The target is the bacterial TrpR-like protein YerC/YecD.

Target sequence: MAEWDNQETADLMRAVLSLKNASEAKRFFRDLLTEGELLEMGRRWKAARMLHDGASYATVEAETGLSSATVARISKWLKEGTGGYRVVLKRLS

Starting nanobody, numbered sequentially along the chain: QVQLVESGGGLVQAGGSLRLSCAASGSIINEIMLGWYRQAPGKQRELVAAIFWDGRIRYADSVKGRFTLSRDNAKNTVYLQMNSLKPEDTAVYYCNVDTDRPYWGQGTQVTVSS

Computed backbone of the complex, before any changes:
């Protein structure tokens, strides 16, 4: 059992699943996260989309401003993670 | 816990060469990235060369063709061969290993005199 998979994070997922539209999602995440944290999450999601589309690490870093380590981590999790990126990418395609 | 010890820095004339070494104590498992950064006075720390989890190697544009990154897994050591050194290569060079968190060495000074 992973430490990140606990009652507190399960409660968070329930809150996320209750969001009805983009307006509600923006407000919830802006309240929950600092502005910097939210911007970073947006950049990480952009990086995941770009990597999924075949962009190089260098191109992703230039477009997102993320570090090489962060981009590499996202790339690894796209291929070898929990499948969460792939589920969402498939649904939005 | 991983501890990183750099060696091989020093003073060298322009056009010369240096080989930096970074020995890791402890096992490095599931690394995302390992390599070298540098920081010159008044500048931001920048990536010099890295080996990623998928075997890709990246060099900063300013060092391509002059620097070569390599590793010796048996010795748990990473090397940076620096050839055709220029005064603008003067910086503190830091070994970095990134896993679930970044590990840094204490840095080794490289000074290239004109």
């Amino acid at each position: 059992m992973a430490e990140w998979d606990n009652q507190e994070t399960a409660d968070l997922m329930r809150a996320v699943l209750s969001l009805k539209n983009a307006s509600e999602a923006k407000r919830f995440f802006r309240d929950l996260l600092t502005e910097g944290e939210l911007l970073e999450m947006g950049r990480r999601w952009k990086a995941a989309r770009m990597l999924h589309d075949g962009a190089s690490y260098a191109t992703v870093e230039a477009e997102t401003g993320l570090s090489s380590a962060t981009v590499a981590r996202i790339s690894k999790w796209l291929k070898e993670g929990t499948g969460g990126y792939r589920v969402v990418l498939k649904r939005l395609s | 816990q991983v501890q990183l010890v750099e060696s091989g820095g020093g003073l060298v004339q322009a056009g010369g060469s240096l080989r930096l070494s970074c020995a890791a104590s402890g096992s490095i498992i599931n690394e995302i990235m390992l390599g070298w950064y540098r920081q010159a006075p008044g500048k931001q720390r920048e990536l010099v060369a890295a080996i990623f989890w998928d075997g890709r190697i990246r060099y900063a544009d300013s060092v391509k063709g002059r620097f070569t990154l390599s590793r010796d897994n048996a010795k748990n050591t990473v090397y940076l061969q620096m050839n055709s050194l220029k005064p603008e290569d003067t910086a503190v060079y830091y070994c970095n290993v990134d896993t679930d968190r970044p590990y840094w060495g204490q840095g080794t000074q490289v000074t290239v005199s004109s």

None of these binders has been made or assayed, so every structure and binding effect is a prediction.

## Mutant 1: I32M+F52W

I32M+F52W is computed to be strongly negative for binding relative to the starting nanobody. That design remains the template, meaning the best design so far, on which the next mutant is built.

In the template, binder Ile32 in CDR1 rests against target Ala72, Arg73 and Lys76, while binder Phe52 in CDR2 covers target Tyr57, Ser68 and Ala72. The mutant cannot be placed reliably on the target. Longer or bulkier side chains may fit this helical surface poorly, though either mutation could be responsible.

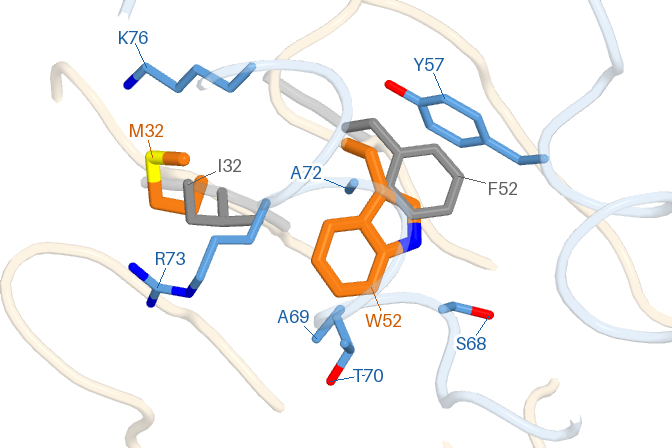
I32M+F52W is laid onto the template's pose near target Tyr57, Ser68, Ala72, Arg73 and Lys76, with old side chains gray, new ones orange and target residues blue. The close-ups each come from a single predicted structure, whose polar contacts are dashed; the text goes by what most predictions agree on, which may be fewer bonds.

## Mutant 2: T99E+D100G

If T99E+D100G is tested, it should come out far behind the template. In CDR3, binder Thr99 makes a backbone hydrogen bond to target Arg73, which binder Asp100 only grazes. Glutamate might seem a good partner for arginine, but no dependable binding mode emerges. One possibility is that glycine makes the loop too flexible.

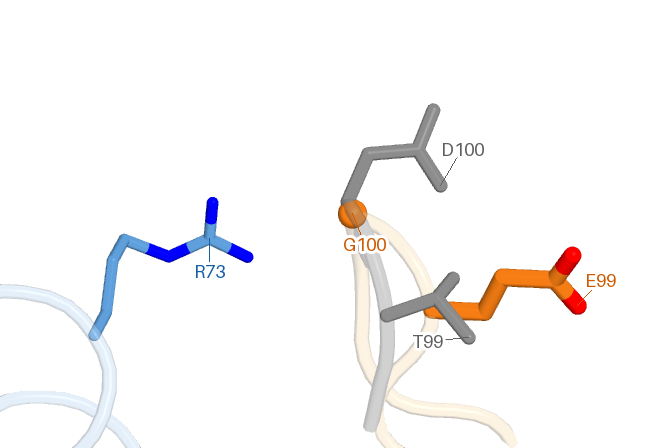
T99E+D100G is overlaid on the template's pose beside target Arg73.

## Mutant 3: L34M+W53F+R58N

Compared with the template, L34M+W53F+R58N produces much looser predicted binding. Binder Leu34 has no stable contact, but binder Trp53 hydrogen-bonds to target Tyr57 and the Ala72 backbone, and lies against Ala72, Ser75, Lys76, Lys79 and Glu80. Binder Arg58 touches target Ala58 and forms a salt bridge with Glu61.

The mutant's placement is uncertain. Phenylalanine lacks the indole NH and asparagine lacks the positive charge, so both losses may matter.

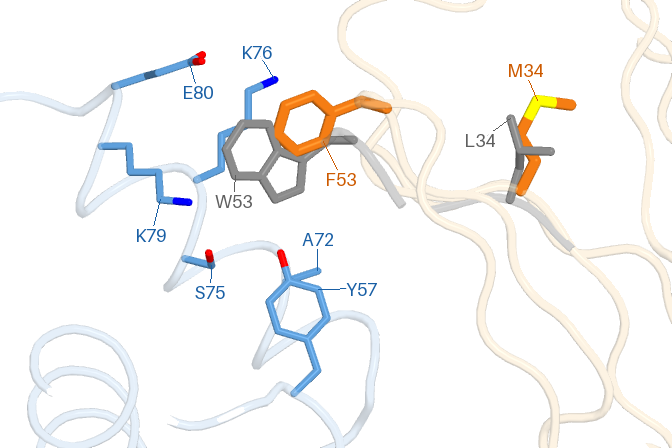
L34M and W53F are superimposed on the template's pose, with target Tyr57, Ala72, Ser75, Lys76, Lys79 and Glu80.

## Mutant 4: R56T+I57L+R58K

Note that R56T+I57L+R58K is expected to strengthen the complex. Binder Arg56 only brushes target Tyr57, whereas Thr56 settles against it. Binder Lys58 keeps the salt bridge to target Glu61 and trades contact with target Ala58 for a hydrogen bond to Ser68. Binder position 57 makes no lasting contact as either residue.

A closer fit of CDR2 plausibly explains the gain, although no mutation is isolated. All three enter the template.

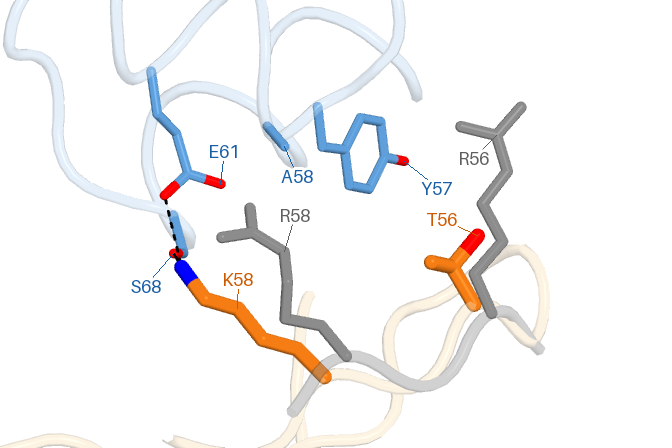
R56T and R58K are shown with target Tyr57, Ala58, Glu61 and Ser68.

## Mutant 5: F52I+D98Q

Against the template, F52I+D98Q wins on predicted affinity. Binder Ile52 retains phenylalanine's contacts with target Tyr57 and Ala72 but gives up Ser68. Binder Gln98 sits against target Ala69, which Asp98 scarcely reaches in the template.

The neighbors shift too. Binder Met33 and Lys58 gain packing against target Ser68, and binder Ile32 loses target Lys76. Binder Trp53 exchanges its hydrogen bond to target Tyr57 for one to Ser75 and loses its packing against Ala72. The smaller residue at 52 may let the interface resettle, but the credit belongs to the pair, and both are carried forward.

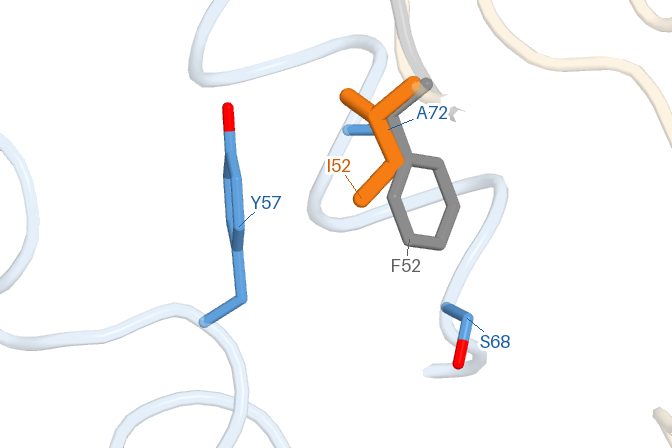
F52I is shown beside target Tyr57, Ser68 and Ala72.

## Mutant 6: M33W+D54S

For M33W+D54S, the modelled affinity declines sharply. Binder Met33 lies over target Ser68 and Ala69, and binder Asp54 both touches and hydrogen-bonds to target Tyr57. No credible complex is found for the mutant. A rigid indole may not fit where flexible methionine does, and serine may be too short to reach the tyrosine.

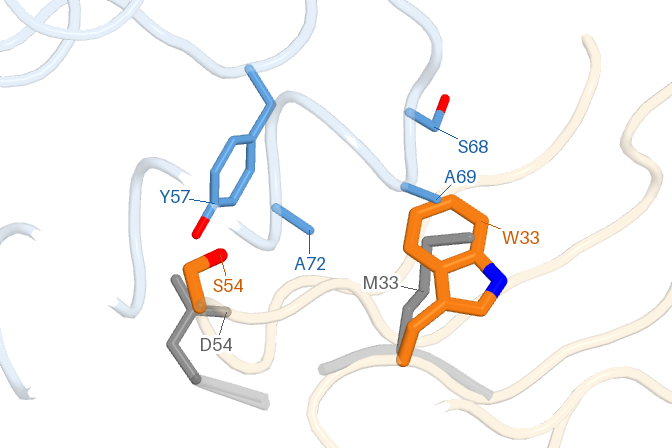
M33W+D54S is laid onto the template's pose near target Tyr57, Ser68, Ala69 and Ala72.

## Mutant 7: W53N+D100Q

Computed against the template, W53N+D100Q is strongly negative for binding. Binder Trp53 hydrogen-bonds to target Ser75 and the Ala72 backbone and spreads across Ser75, Lys76, Lys79 and Glu80. In this template, binder Asp100 forms a salt bridge with target Arg73.

The new contacts cannot be assigned with confidence. Asparagine offers far less surface than tryptophan and glutamine is uncharged, so both sites probably suffer.

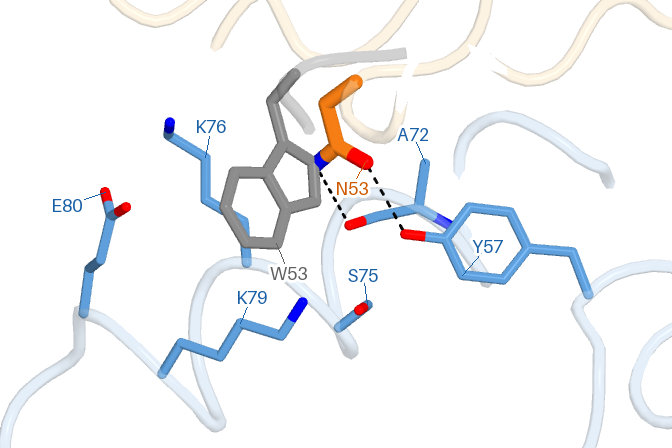
W53N is shown among target Tyr57, Ala72, Ser75, Lys76, Lys79 and Glu80.

## Mutant 8: W53F+T56R

If tested, W53F+T56R should fall far behind the template. Phenylalanine cannot reproduce the side-chain hydrogen bonding of binder Trp53, and restoring binder Arg56 removes the threonine that leans on target Tyr57. The binding geometry is left unresolved. The resemblance to mutant 3 casts suspicion on W53F, though it has company both times.

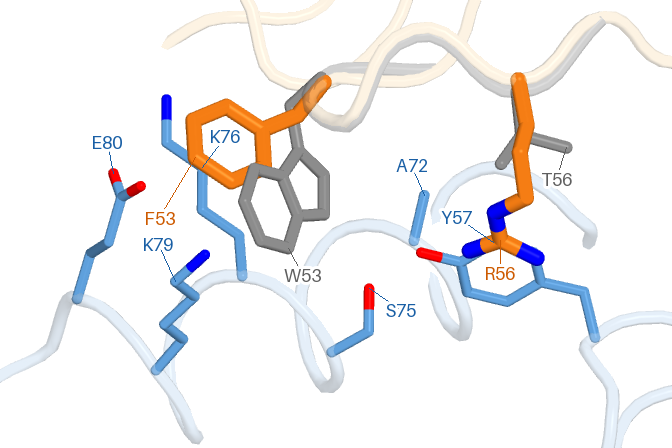
W53F+T56R is overlaid on the template's pose near target Tyr57, Ala72, Ser75 and Lys76.

## Mutant 9: E31L+M33Q

E31L+M33Q is predicted to bind much more loosely than the template. Binder Glu31 makes a backbone hydrogen bond to target Lys76, which leucine could in principle keep. Glutamine at binder position 33 brings a polar amide to where methionine covers target Ser68 and Ala69. That makes M33Q the likelier cause, but there is no trustworthy structure to check this against.

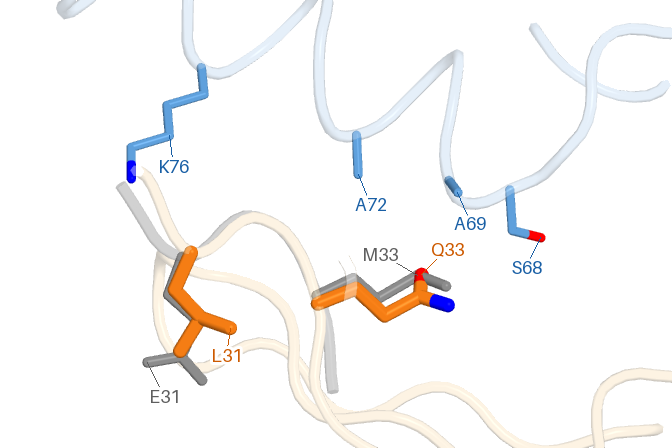
E31L+M33Q is superimposed on the template's pose beside target Ser68, Ala69, Ala72 and Lys76.

## Mutant 10: N30S+I32T

N30S+I32T is expected to weaken the complex greatly. Binder Asn30 only skims target Lys76, whereas binder Ile32 nestles against target Ala72 and Arg73. The mutant finds no well-defined position. Threonine keeps isoleucine's branching but is smaller and polar, so lost hydrophobic contact is a reasonable guess.

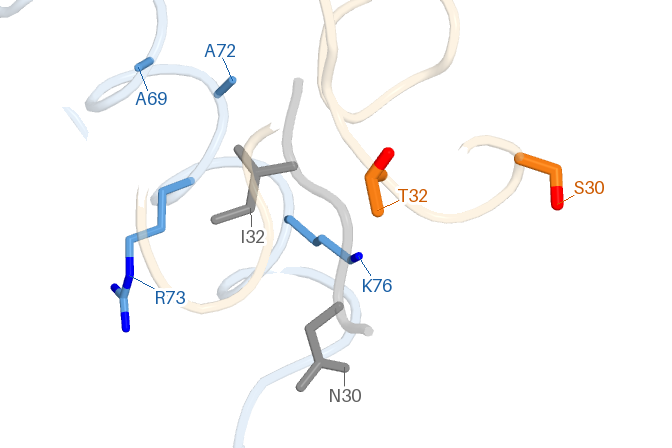
N30S+I32T is laid onto the template's pose near target Ala69, Ala72, Arg73 and Lys76.

## Mutant 11: I32W+W53H

Against the template, I32W+W53H loses heavily on predicted affinity. Binder Ile32 and Trp53 both engage the target helix around Ala72, and with both replaced the bound arrangement is uncertain. Tryptophan may crowd target Ala72 and Arg73, while histidine probably covers less of the stretch from Ser75 to Glu80.

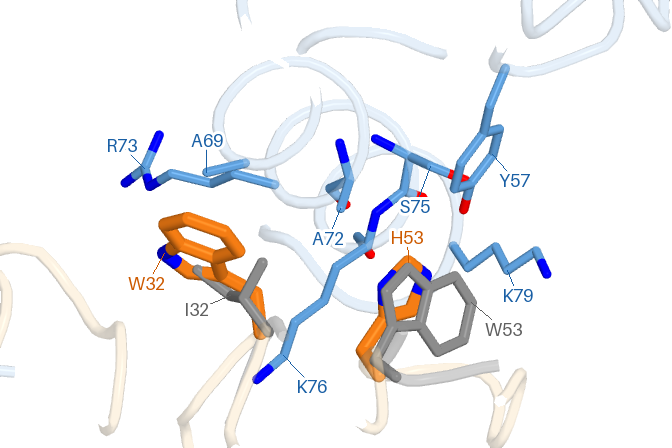
I32W+W53H is shown with target Ala72, Arg73, Ser75, Lys76 and Lys79.

## Mutant 12: I29S+E31W

For I29S+E31W, the computed affinity improves. Binder position 29 has no persistent contact before or after, and binder Trp31 makes the same backbone hydrogen bond to target Lys76 as Glu31. The contacts therefore do not explain the gain. Both mutations join the template.

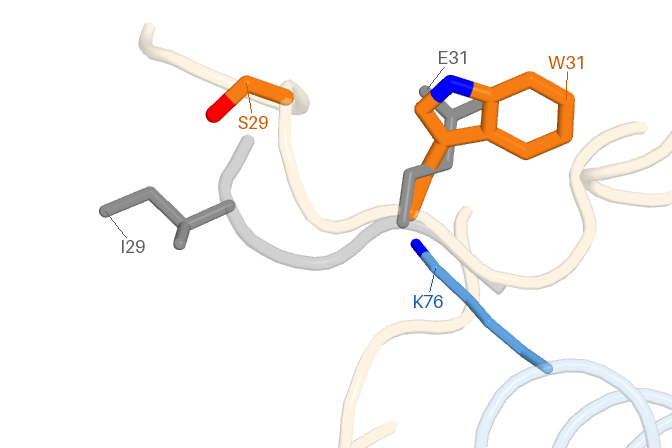
I29S+E31W is shown with target Lys76.

## Mutant 13: I32L+K58T

I32L+K58T is computed to be negative for binding relative to the new template. Binder Leu32 keeps target Ala72 and Arg73 and adds Lys76, and binder Met33 gains target Ala72. However, binder Thr58 loses lysine's salt bridge to target Glu61 and its contact with Ser68, and binder Trp53 slips off target Glu80. The added packing apparently cannot make up for these losses.

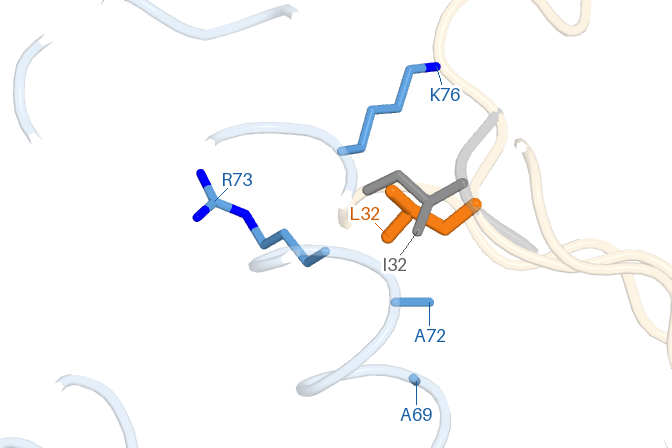
I32L is shown beside target Ala69, Ala72, Arg73 and Lys76.

## Mutant 14: I32M+D54T+K58V

In a test, I32M+D54T+K58V should trail the template by a wide margin. The mutations replace binder Ile32 beside target Ala72 and Arg73, binder Asp54 at its hydrogen bond to target Tyr57, and binder Lys58 at its salt bridge to target Glu61. No reliable complex results. Valine cannot pair with a charge, but any of the three could contribute.

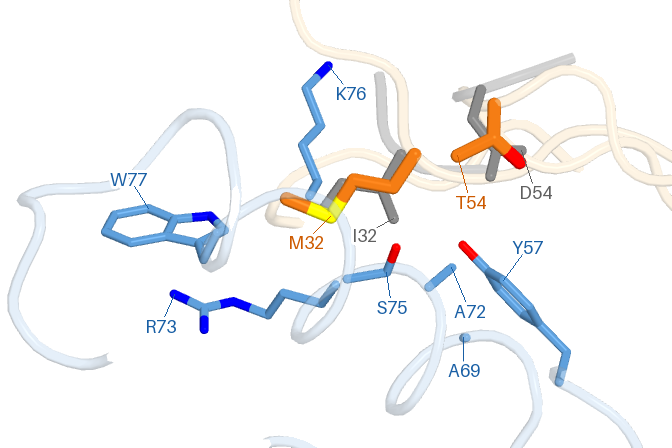
I32M and D54T are shown with target Tyr57, Ala72, Arg73 and Lys76.

## Mutant 15: I32V+K58R+D100Y

Compared with the template, I32V+K58R+D100Y produces looser modelled binding. Binder Val32 keeps target Arg73 but swaps Ala72 for Lys76, while binder Ile52 picks up target Ala72, a contact absent from the current template. Binder Arg58 preserves the bridge to target Glu61 and rests on Tyr57 instead of Ser68.

Binder Tyr100 hardly meets target Arg73, so the salt bridge made by Asp100 is gone. That is a plausible cost, though it cannot be separated from the other changes.

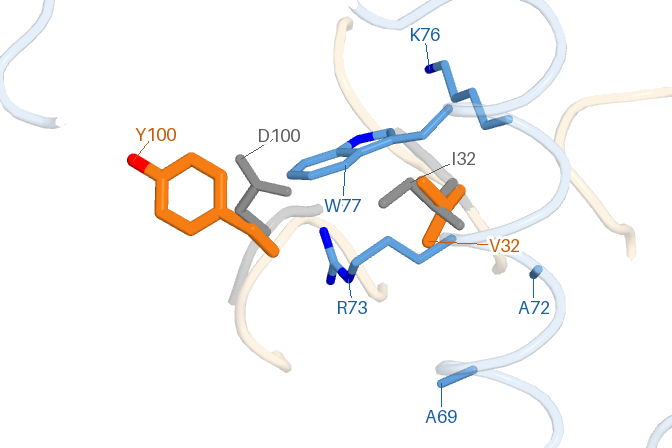
I32V and D100Y are shown near target Ala69, Ala72, Arg73, Lys76 and Trp77.

## Mutant 16: W53H+D100Y

Note that W53H+D100Y is expected to weaken the complex severely. Binder His53 keeps the hydrogen bonds to target Ser75 and the Ala72 backbone, and adds one to the Lys76 backbone. It still lies against target Ser75 and Lys76, but no longer reaches Lys79 or Glu80. Binder Tyr100 again forfeits the salt bridge to target Arg73. Extra hydrogen bonding seems unable to offset the combined loss of ring surface and charge pairing.

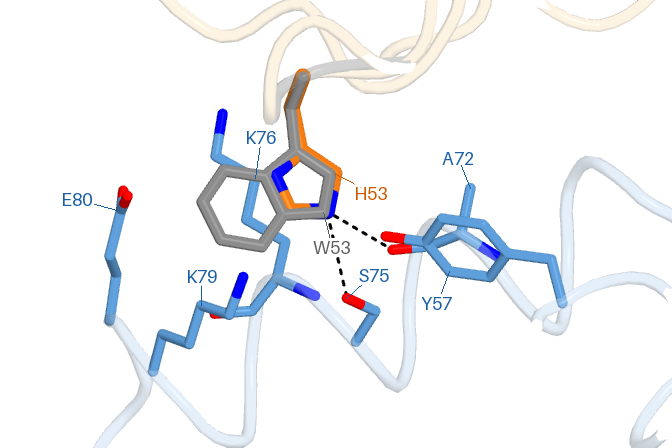
W53H is shown among target Tyr57, Ala72, Ser75, Lys76, Lys79 and Glu80.

## The final design

The best design is mutant 12, which carries I29S+E31W+F52I+R56T+I57L+R58K+D98Q. It is predicted to bind far better than the starting nanobody, and its interface is modelled with moderate confidence.

Final sequence: QVQLVESGGGLVQAGGSLRLSCAASGSISNWIMLGWYRQAPGKQRELVAAIIWDGTLKYADSVKGRFTLSRDNAKNTVYLQMNSLKPEDTAVYYCNVQTDRPYWGQGTQVTVSS

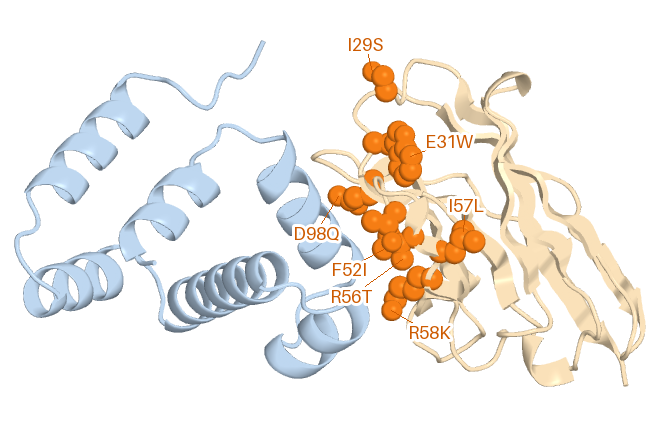
The whole final complex is shown with the target pale blue, the binder pale orange and the side chains that differ from the start as orange spheres.

## What this target wants

The predictions favor a large aromatic hydrogen-bond donor at binder position 53, where tryptophan spans the target helix from Ala72 to Glu80. Around it they favor medium-sized hydrophobic residues: binder Ile32 on target Ala72 and Arg73, Met33 on target Ser68 and Ala69, and Ile52 on target Tyr57.

Complementary charges complete the interface, with binder Lys58 facing target Glu61 and binder Asp100 facing target Arg73. Compact polar residues, binder Asp54 and Thr56, suit target Tyr57, and binder Gln98 suits target Ala69. Binder Trp31 holds target Lys76 through a backbone hydrogen bond, so its side-chain requirement is unclear.

The predictions disfavor mutants that shrink binder Trp53, replace Ile32, Met33 or Asp54, or remove the charge at 58 or 100. Because every mutant combines several mutations, these preferences for individual positions remain inferences.